The target is CutA, a bacterial divalent-cation tolerance protein. Its binding site combines a helical patch, a strand surface bearing aromatic and acidic side chains, and nearby loops.

Target sequence: MSKYGIVLTTFENEKQAEPVINEIIKNKLAACIQEIKIKSHYIWKDELCHDDEILVLIKTRKEVYPELEKKLLELHPYETPEILMVDAEKGSKAYLAWIDEQTGKG

The binder is an antibody Fv, which starts as: VH: QVQLVQSGAEVKKPGASVKVSCKAFGYEFTKFNIHWVRQAPGQGLEWVGWINPESGETRYAQKFQGRVTMTRDTSISTAYMELSRLRSDDTAVYYCARHLNKHISGIIGYWGQGTMVTVSS VL: DIQMTQSPSSVSASVGDRVTIACQASQSVGYDLNWYQQRPGKAPQLLIYKAFNLNSGVPSRFSGSGSGTDFTLTINSLQPEDFATYYCQQYNGEPYTFGGGTKLEIK

The two are predicted to dock like this:
Amino acid sequence: MSKYGIVLTTFENEKQAEPVINEIIKNKLAACIQEIKIKSHYIWKDELCHDDEILVLIKTRKEVYPELEKKLLELHPYETPEILMVDAEKGSKAYLAWIDEQTGKG
Amino acid sequence: QVQLVQSGAEVKKPGASVKVSCKAFGYEFTKFNIHWVRQAPGQGLEWVGWINPESGETRYAQKFQGRVTMTRDTSISTAYMELSRLRSDDTAVYYCARHLNKHISGIIGYWGQGTMVTVSS
Amino acid sequence: DIQMTQSPSSVSASVGDRVTIACQASQSVGYDLNWYQQRPGKAPQLLIYKAFNLNSGVPSRFSGSGSGTDFTLTINSLQPEDFATYYCQQYNGEPYTFGGGTKLEIK
């Protein structure tokens, strides 16, 4: 298991995501955060729903995750936000070193 | 377009009851809680409670428990708030409101036009 | 219950001014704070939710900041339509509670 991962979360739109993203970077909880426009499909109150959302990919170290999760739960406007970490099994040496630098140290 | 349309003004005597209606348009009525908020003349806003239109579950601020009843009729997309044993200090505009979207239930984003309830002897 | 205290209760300002309105909670509410605008005779309108998110259609001259117990609404370059009463509201716990309001008047 590597020391690095990608945290997934979603927002209603870019304007909603931007202040949360900025707080995360400002607090050195991520090296890079990428946004992707997505369509979400799920069951809510017994009905199949389809929403346009923004998926956010947060590149960070696994040891930062507990503090990142806490900050996301505090800032995220959703009642039950998606917060999932995916293991980054491999990465280029330079990029992983940069993640270490941007998240406080390695 | 989300729209909440409320019943007209009411004048009541102390001790009576009032029932205010709130008809919802432009969305799936059962999928969003309806909040009730009141505002006495020249004063601030006071949360009364909410109803879940799907289940009928309610939550009332402690101040109103025992005097307020919130109901709904899903066949006509309408929520109701009944306040009993009225006192002069219940004189206020009563608003129904819906939260902003399905993911953000604690944030009130859409308001009805308000219903003035006047309690006087 | 969580008490919300707004200051000032009223403020006089001119078009073009920068105005700040403060809101203080009796206990931490995290970021669970909304700001509303209410014009005379009208229902409140949501301006800012979750302390700093602008609601759809709200001009960028409005901004919110703060967390925990201390929050600020800022209006940059005041416009004629901004003269109204402003309320903060916490939703960290029930009952949801509102500040007493700040009336913004033309000088």

Binder residues carry H: for the heavy chain or L: for the light chain, and target residues have no prefix. Numbering is sequential along each chain and follows no antibody scheme. All structures and binding effects described here come from computation rather than measurement.

Q: The starting design is the current lead. What does Y to I at position L:31, in CDR-L1, do?

A: Predicted affinity decreases, and the lead stays. The tyrosine rests against E74 and L75 on the helical patch. The mutant cannot be placed reliably, so it is only an inference that isoleucine covers this surface less well than a ring.

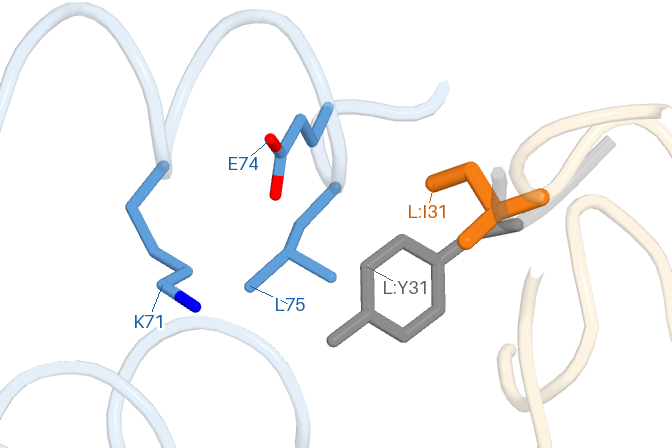
Y to I at position L:31, with the old side chain gray, the new one orange, and target K71, E74 and L75 blue. The close-ups each come from a single predicted structure, whose polar contacts are dashed; the description keeps to bonds found in a majority of the models.

Q: What follows from S to L at position H:105 and I to V at H:107, in CDR-H3, with D to Y at L:32, in CDR-L1?

A: The calculation disfavors this mutant. Leucine removes the hydroxyl with which H:S105 can hydrogen-bond to E79, while the other two original residues have no stable target contact. Without a dependable structure, no single mutation can be blamed.

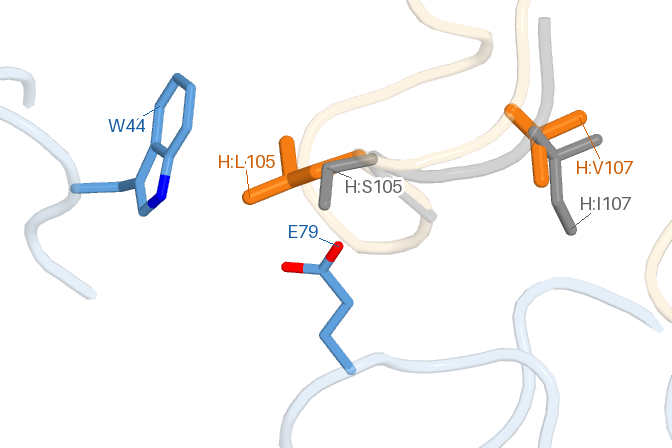
S to L at H:105 and I to V at H:107, with target W44 and E79.

Q: How does E to Y at position H:54, in CDR-H2, fare alongside Y to K at L:31?

A: The modelled interaction gets weaker. H:E54 only grazes K45, and the mutant's placement is uncertain. Both mutants lacking L:Y31 fall behind, suggesting that its ring matters, although H:Y54 may contribute here.

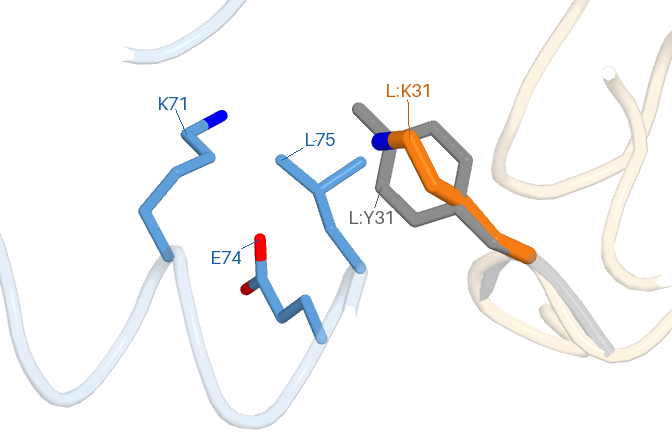
Y to K at L:31, overlaid on the lead's pose, with target K71, E74 and L75.

Q: What happens with K to H at position H:31, in CDR-H1?

A: The modelled interface improves, and this mutant becomes the current lead. Lysine lies against W44, K45 and E47 and hydrogen-bonds with K45. Histidine still touches W44 and K45, but hydrogen-bonds to E47 and, through its backbone, to W44. Removing a positive charge beside K45 may help. Elsewhere, H:N52 and H:E54 engage K45 and H:I104 reaches Y78, while H:K102 loses its salt bridge to D51.

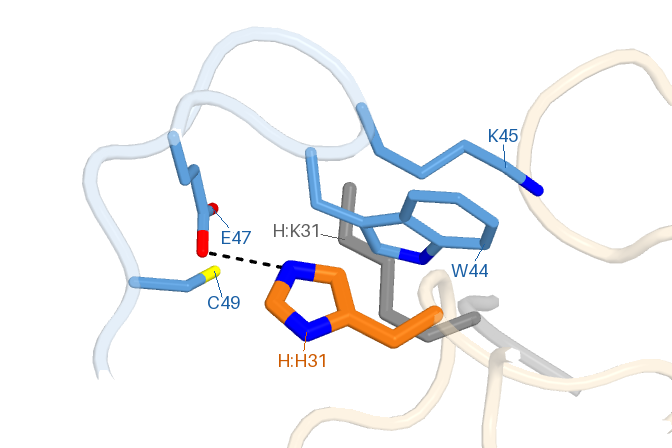
K to H at H:31, with target W44, K45, E47 and C49.

Q: And H to L at the same position, H:31?

A: Predicted affinity is about the same, so histidine stays. Leucine keeps the backbone bond to W44 and trades the E47 hydrogen bond for packing against E47 and C49. H:K102 also regains its salt bridge and meets Y42 and C49. These gains may offset the lost bond.

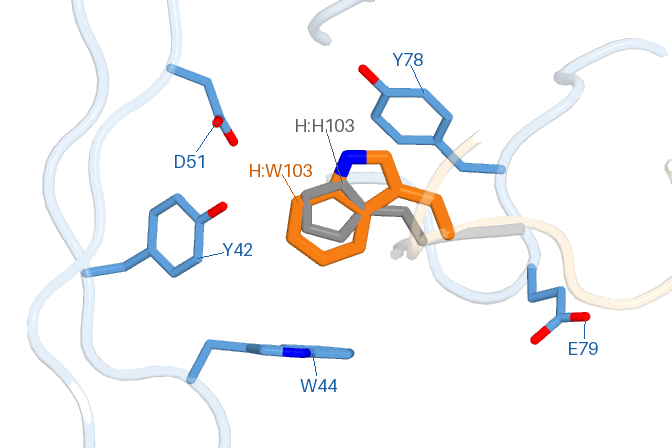
H to W at H:103, from the following mutant, with target Y42, W44, D51, Y78 and E79.

Q: Against that same histidine-bearing lead, what comes of H to W at position H:103 (CDR-H3), Y to S at L:49 (framework) and K to H at L:50 (CDR-L2)?

A: The modelled interface deteriorates sharply, and no reliable pose emerges. In the lead, H:H103 sits against Y42 and Y78, L:Y49 bonds to Q16 and covers P77, and L:K50 touches L75 and P77 while bonding to the H76 backbone. Disturbing all three probably costs several anchors, but their shares cannot be separated.

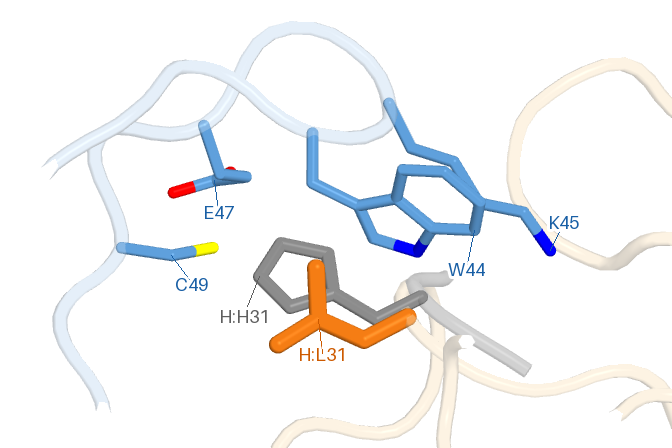
H to L at H:31, from the preceding mutant, with target W44, K45, E47 and C49.

Q: What is the effect of I to M at position H:104 with G to K at H:106, both in CDR-H3?

A: Predicted affinity increases, and both mutations join the current lead. Methionine covers P77 and Y78 as isoleucine does. Glycine hardly reaches E79, whereas lysine makes a backbone hydrogen bond to it and brings positive charge near this acid. That may explain the gain, despite a lost bond from H:N52 to K45, but neither mutation is tested alone.

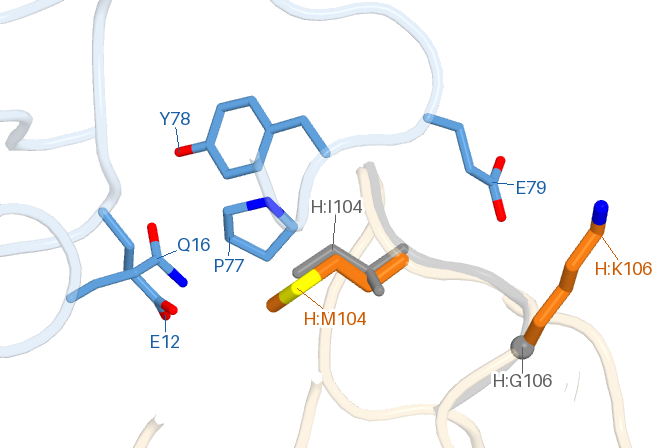
I to M at H:104 and G to K at H:106, with target P77, Y78 and E79.

Q: How does T to S at position H:30, in CDR-H1, compare?

A: The modelled interaction is essentially unchanged, and threonine stays. Its backbone hydrogen bond to K45 fades to a glancing contact with serine, so that bond appears to contribute little.

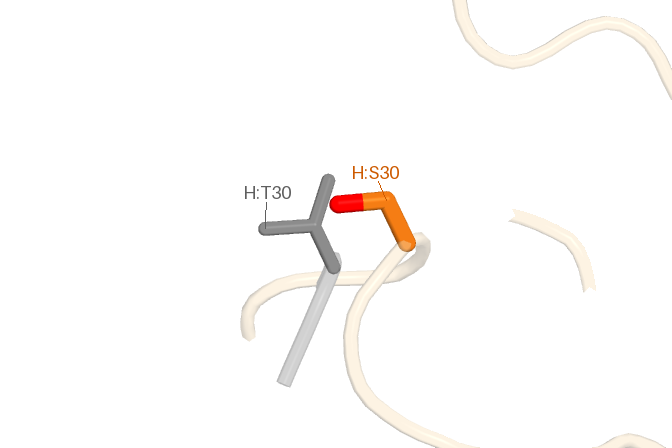
T to S at H:30, with no target residue near enough to show.

Q: What about F to L at position L:52, in CDR-L2?

A: The calculation has no clear preference, and the lead is kept. Phenylalanine touches P19 and L75, and leucine only P19. A smaller hydrophobic group seems adequate on this nonpolar patch.

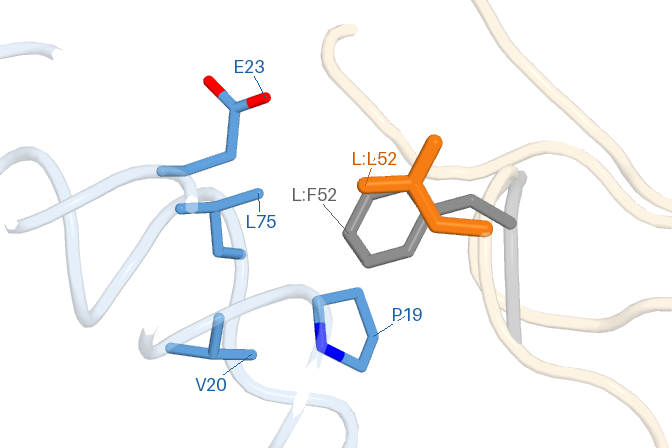
F to L at L:52, with target P19, V20, E23 and L75.

Q: What results from E to N at position H:28, in CDR-H1, with H to P at H:99 and S to L at H:105, in CDR-H3?

A: The modelled interaction gets stronger, and all three enter the current lead. Asparagine replaces a like-charge encounter with E47 by a hydrogen bond. Leucine gives up serine's bonds to E79 to lie against W44, while H:99 has no lasting target contact before or after. H:F32 now meets W44, H:K102 meets C49 and H:H103 bonds to D51, though H:M104 leaves Y78.

Charge relief and burial of W44 are plausible causes, but neither is isolated. H:L105 also appears in an earlier, disfavored mutant, which shows how little a combination says about each member.

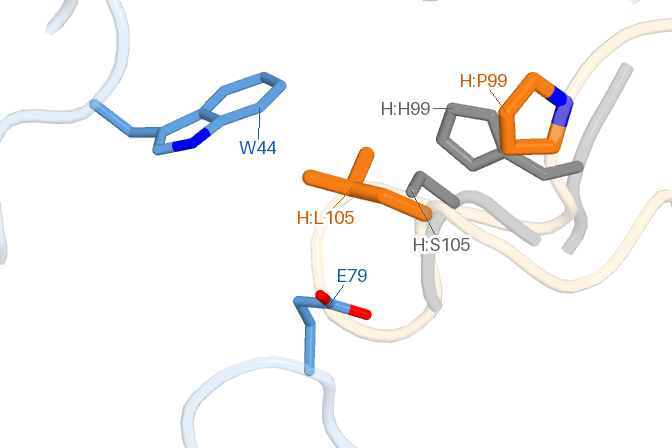
S to L at H:105 and H to P at H:99, with target W44 and E79.

Q: What does H to P at position H:103 do?

A: Predicted affinity decreases steeply, so histidine stays. Proline preserves the Y78 contact and the backbone pairing with E79, but cannot hydrogen-bond to D51. H:N101 also loses its bond to E12, although H:M104 regains Y78. The lost polar contacts, perhaps with a stiffened loop, are the likely cost.

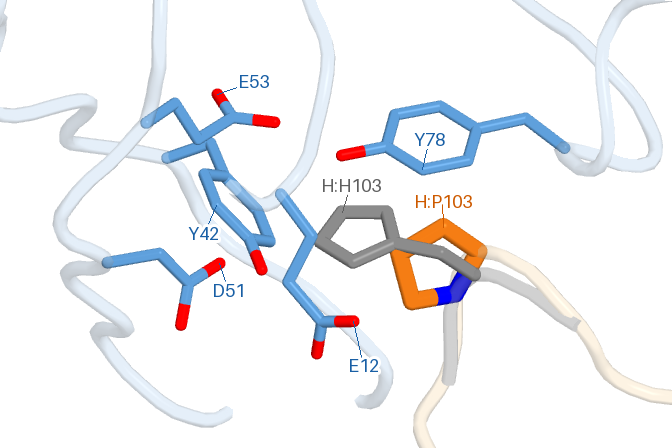
H to P at H:103, with target E12, Y42, D51 and Y78.

Q: How does K to R at position L:50 fare?

A: Predicted affinity holds about level, and lysine is retained. Arginine keeps the bond to the E74 backbone and the P77 contact, but drops H76 and L75. Packing of H:K106 on E79 and of L:Y49 on P77 also goes. The contacts do not explain why this costs so little.

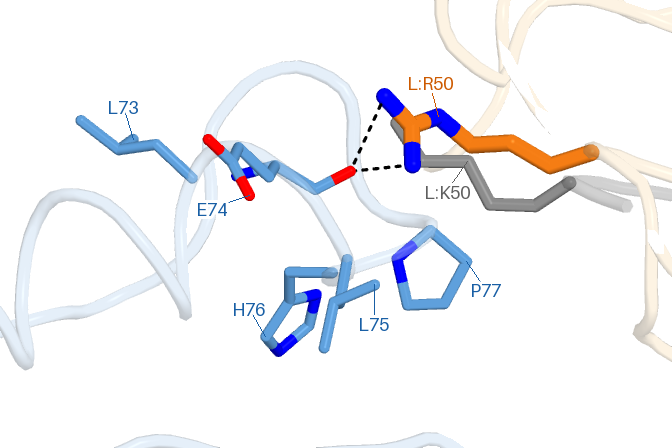
K to R at L:50, with target E74, L75, H76 and P77.

Q: What follows from M to W at position H:104 with I to M at H:107?

A: The pair is strongly disfavored by the calculation. Tryptophan keeps E12 and P77 and adds Y78, while H:107 loses its faint touch on P77. Meanwhile, H:K106 loses both its packing and its salt bridge with E79. The bulkier ring may shift the loop, though either mutation could be responsible.

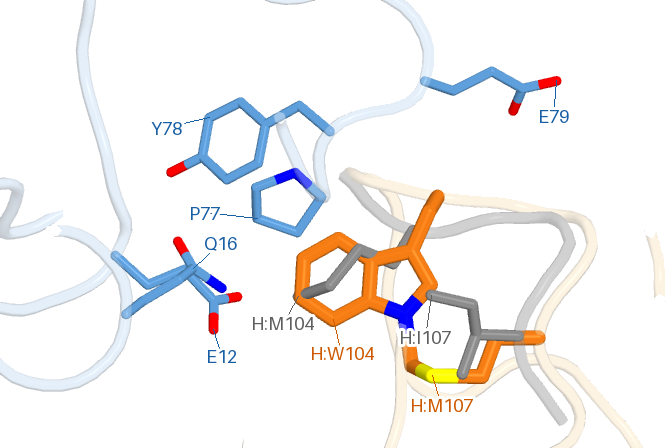
M to W at H:104 and I to M at H:107, with target E12, P77, Y78 and E79.

Q: What happens with H to I at position H:31 and I to Y at H:107?

A: The modelled interface deteriorates, and the lead stands. Isoleucine keeps W44 and K45, adding a backbone bond to K45, but leaves E47. Tyrosine presses against P77 and bonds to its backbone, and H:L105 reaches E79. However, L:K50 loses H76 and P77, so the tyrosine may be competing with it for that loop.

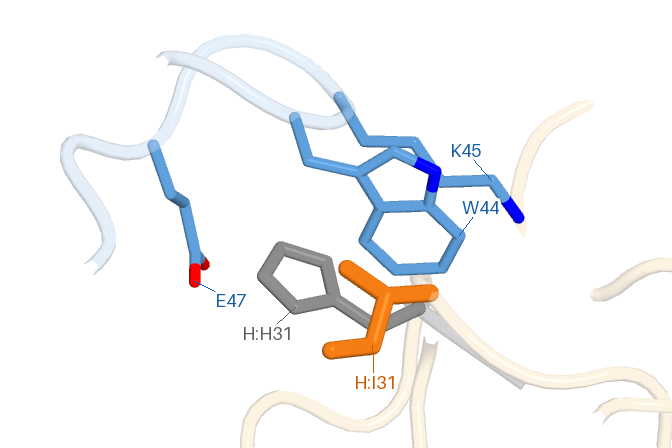
H to I at H:31, with target W44, K45 and E47.

Q: What about N to T at position H:28 with N to L at L:92, in CDR-L3?

A: The modelled interaction is about as strong, and neither mutation is kept. Threonine only brushes E47, and L:92 makes no steady contact in either form. This suggests that avoiding negative charge at H:28 matters more than asparagine's hydrogen bond.

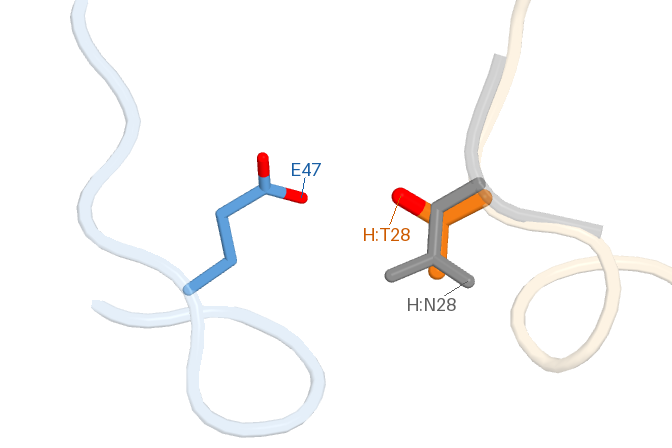
N to T at H:28, with target E47.

Q: How does K to Y at position L:50 compare?

A: Predicted affinity barely moves, so lysine remains. Tyrosine keeps the bond to the E74 backbone, loses the one to H76, and lies along E74 through P77. L:Y31 gains a bond to E74 as H:K106 loses its salt bridge. Positive charge at L:50 appears dispensable.

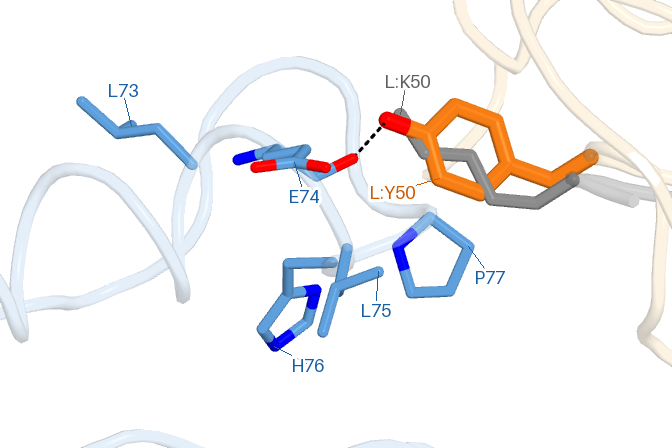
K to Y at L:50, with target E74, L75, H76 and P77.

The best design overall carries H:N28, H:H31, H:P99, H:M104, H:L105 and H:K106, and its predicted affinity is far above that of the start.

Final sequence: VH: QVQLVQSGAEVKKPGASVKVSCKAFGYNFTHFNIHWVRQAPGQGLEWVGWINPESGETRYAQKFQGRVTMTRDTSISTAYMELSRLRSDDTAVYYCARPLNKHMLKIIGYWGQGTMVTVSS VL: DIQMTQSPSSVSASVGDRVTIACQASQSVGYDLNWYQQRPGKAPQLLIYKAFNLNSGVPSRFSGSGSGTDFTLTINSLQPEDFATYYCQQYNGEPYTFGGGTKLEIK

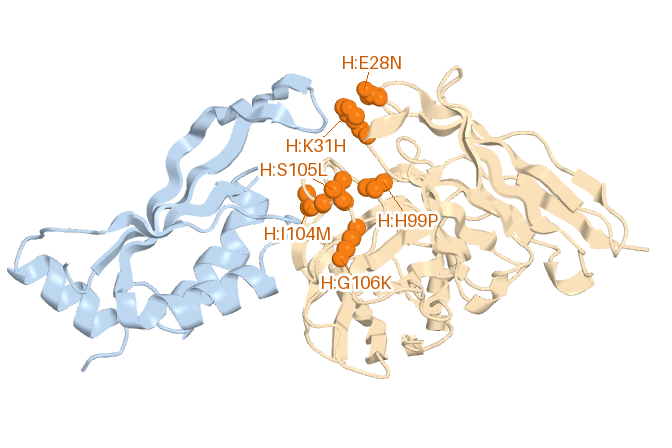
The final complex, with the target pale blue, the binder pale orange, and side chains that differ from the start as orange spheres.

The predictions favor a CDR-H3 that meets CutA's acids with hydrogen-bonding and positive side chains: H:N101 at E12, H:K102 and H:H103 at D51, and H:K106 at E79. Among these, H:H103 has the clearest individual support. They also favor covering W44 with H:F32, H:L105 and histidine or leucine at H:31, with a neutral polar residue at H:28 beside E47.

On the light chain, the favored arrangement keeps tyrosine at L:31 against E74 and L75, and at L:49 against Q16 and P77. L:50 accepts lysine, arginine or tyrosine, each donating a hydrogen bond to the E74 backbone, and L:52 accepts phenylalanine or leucine against P19. The calculations argue against proline at H:103, isoleucine at L:31 and lysine at H:31. Less certainly, since the evidence comes from combined mutations, they disfavor an acid at H:28 and large aromatics at H:103, H:104 or H:107.